Shaping a minibinder against a Flavobacterium transcription elongation factor

The starting design is a helical binder of 94 residues, modelled against a transcription elongation factor from Flavobacterium, possibly just one domain of it.

Target: MDKSKILTEIAAALQEHIRHIEASVTRYKLASDIDDDDTMDPEDLSRQAEASDMQLRFEQLLLQAKEQEFFIMDHDDENHDSIVPGALIETDSHYIYIGISVPSFQLEDKTVLTISEKAPAYLAMRGKKPGDTLELGEHYYKIVSIL

Starting binder: SLDKEKMDKFVLMGMDPFEFVDLQIDELEEQGITNPKDIFKFLKEILKFLKKNANILGYSESALKNLEKAFKKQAKKGDPEEFIFELKEFLANQ

Here is the predicted structure of the unmutated complex.
Amino acid sequence: MDKSKILTEIAAALQEHIRHIEASVTRYKLASDIDDDDTMDPEDLSRQAEASDMQLRFEQLLLQAKEQEFFIMDHDDENHDSIVPGALIETDSHYIYIGISVPSFQLEDKTVLTISEKAPAYLAMRGKKPGDTLELGEHYYKIVSIL
Amino acid sequence: SLDKEKMDKFVLMGMDPFEFVDLQIDELEEQGITNPKDIFKFLKEILKFLKKNANILGYSESALKNLEKAFKKQAKKGDPEEFIFELKEFLANQ
Repeated sequence: MDKSKILTEIAAALQEHIRHIEASVTRYKLASDIDDDDTMDPEDLSRQAEASDMQLRFEQLLLQAKEQEFFIMDHDDENHDSIVPGALIETDSHYIYIGISVPSFQLEDKTVLTISEKAPAYLAMRGKKPGDTLELGEHYYKIVSIL
Repeated sequence: SLDKEKMDKFVLMGMDPFEFVDLQIDELEEQGITNPKDIFKFLKEILKFLKKNANILGYSESALKNLEKAFKKQAKKGDPEEFIFELKEFLANQ
């Protein structure tokens, strides 16, 4: 599979994740905005504060997800022969992209994983080459290629 | 049901625990699971996962004990939504 095509699918998955976070920001923003201040009791004020806390957390996640978009754009024309940020690793069952962390998804017969450069999995796989075995949790995967 | 393989991979991949748990709860809701007992069974598996991975995640033992107290309290009341909020607040402040 071409690296460019796989990165397009990763970017699409990240866009869907961003849309989900944006919907959550909107939902909690609406929940934190009470239209009738004169009728608020302590329970209503507590719920408003809780919704505001959730809104702030999702806004932080949104900023992080947008930074991941910039990471993909900054690295999308790179080719690598070692496991570094921006590299795409193909195994017998997975595609693994280094540098961001979003929910996994299926692409044809393989699972796409994204692994941040701070993750224990990335730190454990540095220095490995095609033909080597990766240990991810309780599973072992053979590296086919690095791009 | 909770996919333990996904959970183990998430810890290794470096995803934010608040983000991961939020997605798992959304997935539960999309499956149409509304029975409080089934929701608490799901939430108990999340709690077990956080405890198993406390060292890697950097969670203190006292913070996890407080979260366990909250789980038992809300499970007795049958109020999974209140525990979900408490869980998310715990994760947001770590």

The end of the binder's first helix and the following loop lie against the target's Val102, Pro103, Leu113 and Ser116. Its second and fifth helices meet a helical face of the target that includes His17, His20, Met54, Arg57, Phe58 and Leu61. Nothing here is measured in a lab: every structure and outcome is a computed prediction. Each variant mutates the best binder so far, the incumbent, and is compared with it.

Q: Binder Glu19 hydrogen-bonds to target His17 and touches Leu61, Ile56 grazes target Pro120, and Glu89 rests on target Met54 near Asp53. Following E19L+I56V+E89I, how does binding compare with the incumbent's?

A: It is predicted to be comparable, so the starting design stays. Leu19 trades the hydrogen bond for packing on target Ile21, Phe58 and Leu61. Ile89 meets target Glu50 and Met54, while Val56 holds no lasting contact. Gains and losses may cancel.

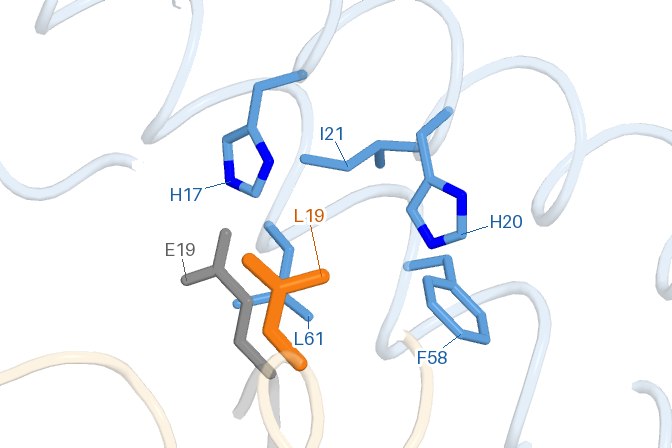
E19L near target His17, Ile21, Phe58 and Leu61, with the old side chain gray, the new one orange and target residues blue. Each close-up shows one of several predicted models, with close polar atoms joined by dashes; the description keeps to bonds found in a majority of the models.

Q: Binder Gly14 skims target Ser101, Ser116 and Ala119. Phe18 lies against target Met54, Arg57, Phe58 and Leu61, and Lys88 against Met54. True or false: G14A+F18R+K88Y strengthens binding.

A: False; predicted binding is essentially unchanged, and the incumbent stays. The binder sits differently, with Ala14 meeting target Ile115 and Ser116, Tyr88 on target Arg57, and Arg18 without a stable partner. Given that shift, the tie says little about Phe18's value in the original pose.

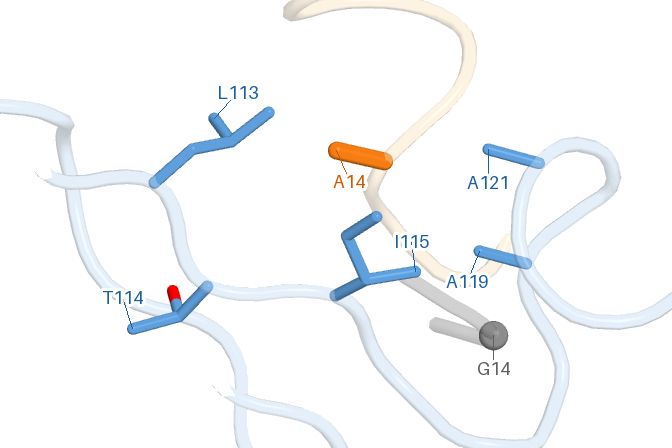
G14A near target Leu113, Ile115 and Ala119, with the old binder laid onto the new pose.

Q: Binder Met13, in the first helix, touches target Leu113 and makes a backbone hydrogen bond with Ser116. Does binding rise after M13E?

A: No, it is predicted to fall, and the model finds no reliable pose. A charged carboxylate may be costly to bury beside a leucine and the target's backbone.

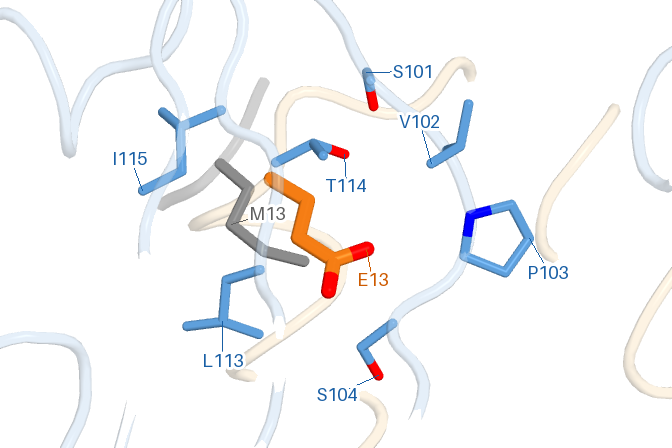
M13E near target Val102, Leu113 and Thr114.

Q: In the loop, binder Asp16 forms a salt bridge with target Arg57. Should D16T be carried forward?

A: No; it seems to undermine predicted binding, leaving the binder's placement uncertain. Threonine is neutral and cannot form that salt bridge, a likely part of the cost.

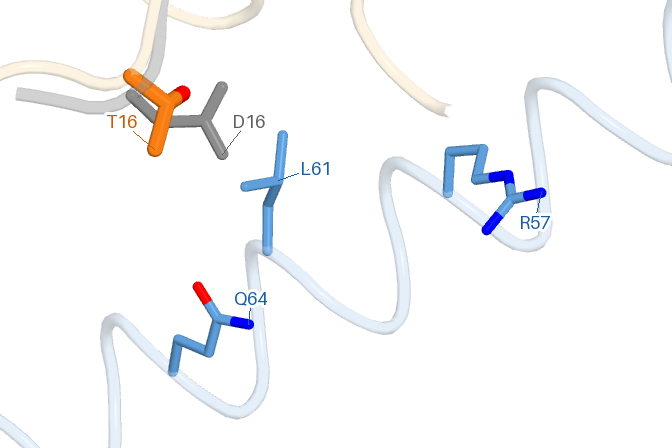
D16T near target Arg57, Leu61 and Gln64.

Q: Binder Met13 rests on target Leu113, while Phe85, in the fifth helix, only brushes target Glu50 and Met54. Briefly: M13Q+F85M and binding?

A: The pair greatly improves it in the model, and this variant becomes the incumbent. Gln13 keeps methionine's contacts and adds hydrogen bonds to target Thr114 and to the backbones of Val102 and Thr114. Met85 settles against target Glu50 and Met54. Unlike glutamate, a neutral amide can donate hydrogen bonds, which plausibly suits exposed backbone, though neither mutation can be credited alone.

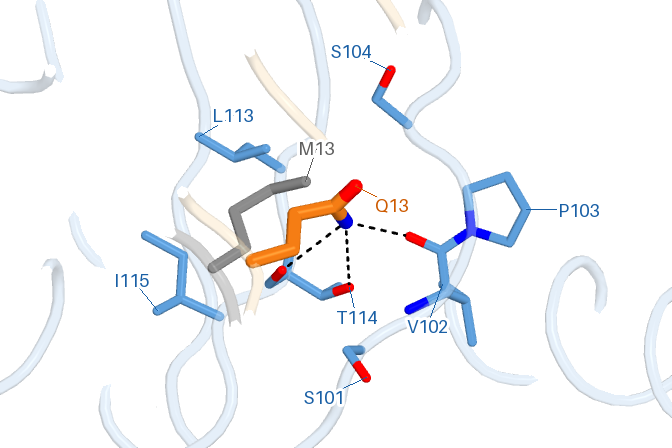
M13Q near target Val102, Leu113 and Thr114.

Q: Binder Lys88 now hydrogen-bonds to target Tyr28, touches Met54 and lies near Arg27. Ala92 sits against target Arg57. Following K88R+A92R, how does binding compare?

A: It is predicted to be far worse, with no dependable pose. Two bulky positive side chains near the target's arginines may bring repulsion and crowding, but their shares cannot be separated.

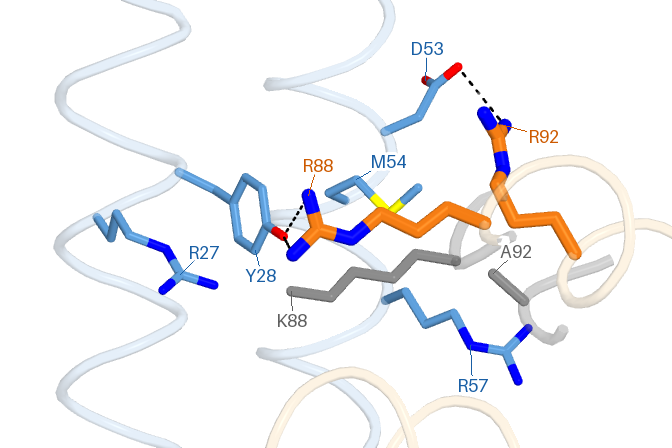
K88R+A92R near target Arg27, Tyr28, Met54 and Arg57.

Q: Binder Met15 covers target Ser101, Val102 and Pro103. Phe18 occupies the patch around target Phe58, and Glu82 lies near the like-charged target Glu50. True or false: M15F+F18P+E82Q strengthens binding.

A: False; predicted binding gets much weaker, and no convincing complex emerges. Proline removes the aromatic ring and may disturb the second helix. That makes it a suspect, though the other mutations could contribute.

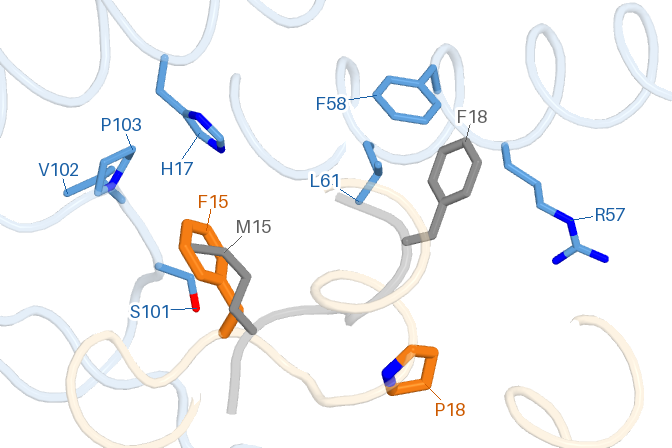
M15F+F18P near target Arg57, Phe58, Leu61, Val102 and Pro103.

Q: Binder Glu89 touches target Glu50 and Met54, close to Asp53. Does binding rise after E89M?

A: Yes, it is predicted to rise, making this the incumbent. Met89 lies against target Asp53 and Met54, and binder Ala92 gains a backbone hydrogen bond to target Arg57. Removing a negative charge from an acidic neighborhood probably helps. Isoleucine also removed it without a net gain, but two other mutations came with that change.

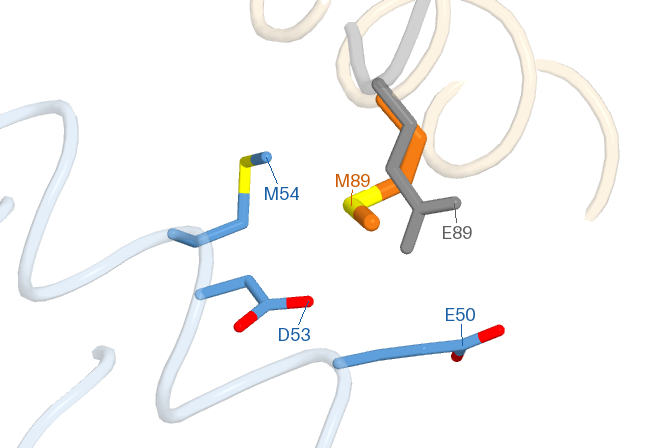
E89M near target Glu50, Asp53 and Met54.

Q: Binder Asp16 pairs with target Arg57 and touches Leu61, while Met85 rests on target Glu50 and Met54. Should D16N+M85K be adopted?

A: No; it seems to undermine predicted binding severely, and the pose becomes unreliable. Asparagine keeps aspartate's size but loses its charge, echoing the threonine result. Lysine beside target Met54 may add to the damage.

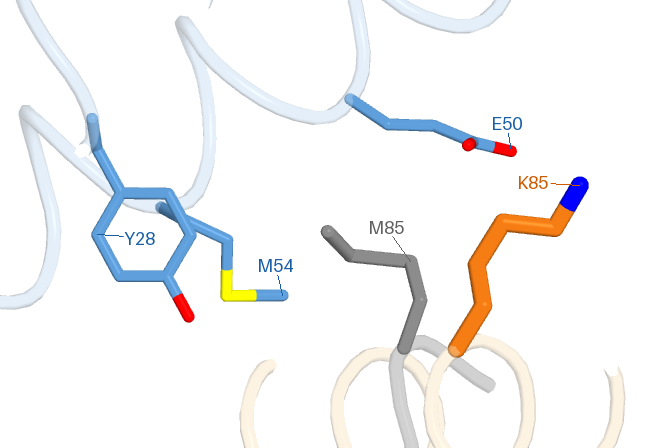
M85K near target Tyr28, Glu50 and Met54.

Q: Binder Lys9, in the first helix, leans on target Leu113. Briefly: K9V and binding?

A: No clear effect is predicted, so lysine stays. Val9 keeps that contact, and binder Glu5 gains hydrogen bonds to target His94 and Tyr141. However, binder Gln13 loses its packing on target Leu113 and a hydrogen bond to Thr114, perhaps offsetting the gain.

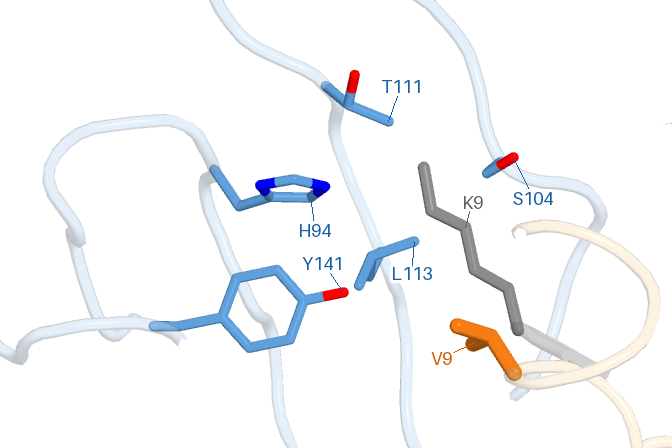
K9V near target His94, Leu113 and Tyr141.

Q: Binder Met89 contacts target Asp53 and Met54. Following M89K, how does binding compare with the incumbent's?

A: It is predicted to be comparable, and methionine remains. Lys89 gives up those contacts for a salt bridge with target Glu50. This fits the idea that shedding the negative charge matters more than the exact replacement.

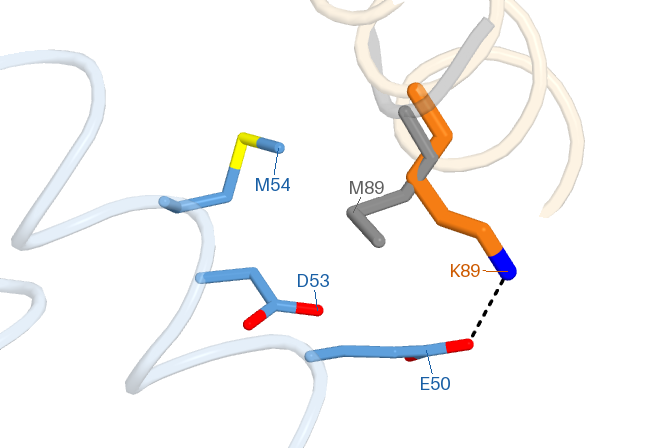
M89K near target Glu50, Asp53 and Met54.

Q: Binder Leu12 touches target Ala121 and Leu136. Glu19 hydrogen-bonds to target His17 and touches Leu61, and Ala92 meets target Arg57 through packing and a backbone hydrogen bond. True or false: L12I+E19D+A92I strengthens binding.

A: True, predicted binding improves, and all three join the incumbent. Ile12 additionally reaches target Ile115, Asp19 keeps the bond to target His17, and Ile92 lies against target Asp53 and Arg57 without the backbone bond. Binder Met15 and Met85 lose some contacts. The branched side chains may fit more snugly, but no mutation is tested alone.

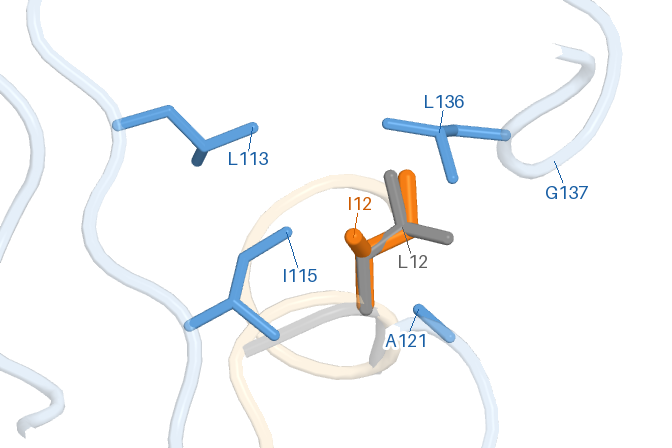
L12I near target Ile115, Ala121 and Leu136.

Q: Binder Asp16 pairs with target Arg57, Asp19 hydrogen-bonds to target His17, and both touch target Leu61. Does binding rise after D16E+D19E?

A: No, it is predicted to fall. Both polar links survive, although Glu16 loses its contact with target Leu61. The longer side chains may fit less comfortably; this variant cannot say which is responsible.

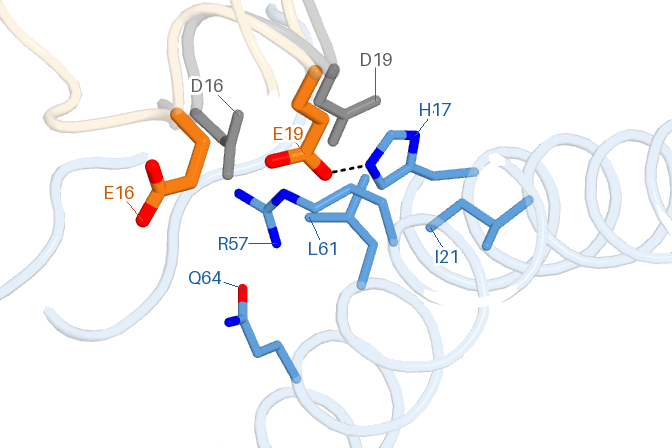
D16E+D19E near target His17, Arg57 and Leu61.

Q: Consider just binder Asp16, with its contacts to target Arg57 and Leu61. Should D16E alone be carried forward?

A: No; it seems to undermine predicted binding, and could account for the previous loss without any effect at position 19. Glu16 retains both partners, so the contacts do not explain the drop. Perhaps the loop needs aspartate's short reach as well as its charge.

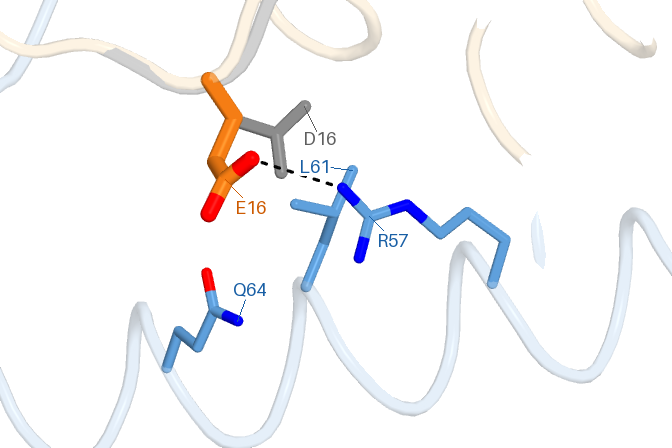
D16E near target Arg57, Leu61 and Gln64.

Q: Binder Gln74, in the fourth helix, has no persistent contact with the target. Briefly: Q74I and binding?

A: No appreciable effect is predicted, and the incumbent stays. Ile74 also remains clear of the target, which likely explains the tie.

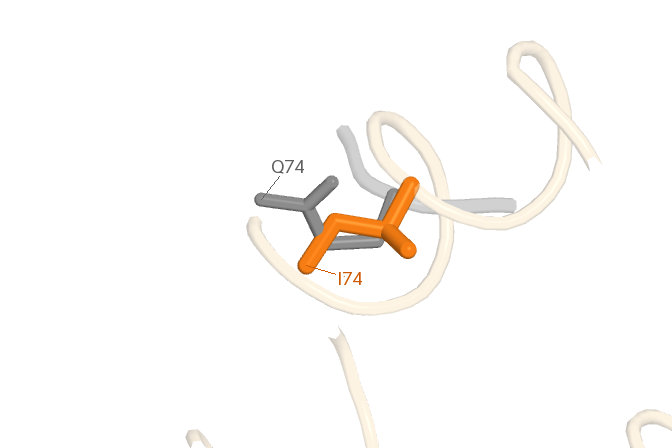
Q74I, with no target residue close enough to be drawn.

The best design overall carries L12I+M13Q+E19D+F85M+E89M+A92I. It has a confidently modelled interface and is predicted to bind far better than the start.

Final binder: SLDKEKMDKFVIQGMDPFDFVDLQIDELEEQGITNPKDIFKFLKEILKFLKKNANILGYSESALKNLEKAFKKQAKKGDPEEFIMELKMFLINQ

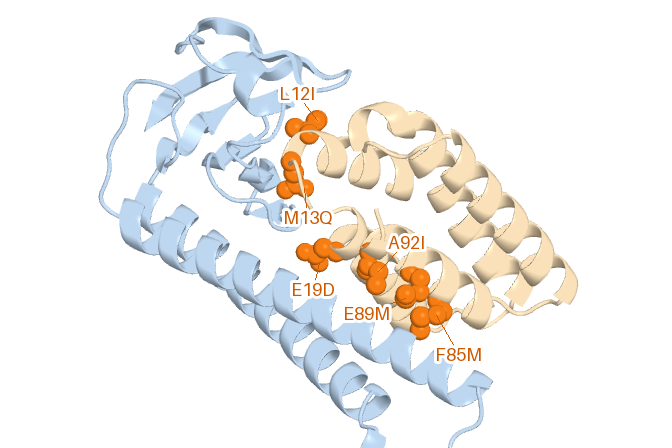
The whole final complex, with the target pale blue, the binder pale orange and side chains that differ from the start as orange spheres.

What does this target want from a binder? On one side, the predictions favor a hydrophobic residue at binder position 12, against target Ile115, Ala121 and Leu136, and a neutral amide at 13 that bonds to target Val102 and Thr114. The clearest preference is for aspartate at 16, paired with target Arg57, since every variant replacing it fares worse.

Along the second helix, the favored design keeps Phe18 on target Met54, Arg57, Phe58 and Leu61. Its Asp19, Asp22 and Asp26 accept hydrogen bonds from target His17 and His20, though positions 22 and 26 are never varied. In the fifth helix, the predictions favor methionine or lysine at 89, facing target Glu50 and Asp53. Met85 and Ile92 supply nonpolar side chains, each supported only in combination.

The predictions argue against glutamate at binder positions 13 and 89, and against neutralizing or lengthening Asp16. More tentatively, they discourage proline at 18, lysine at 85 and paired arginines at 88 and 92.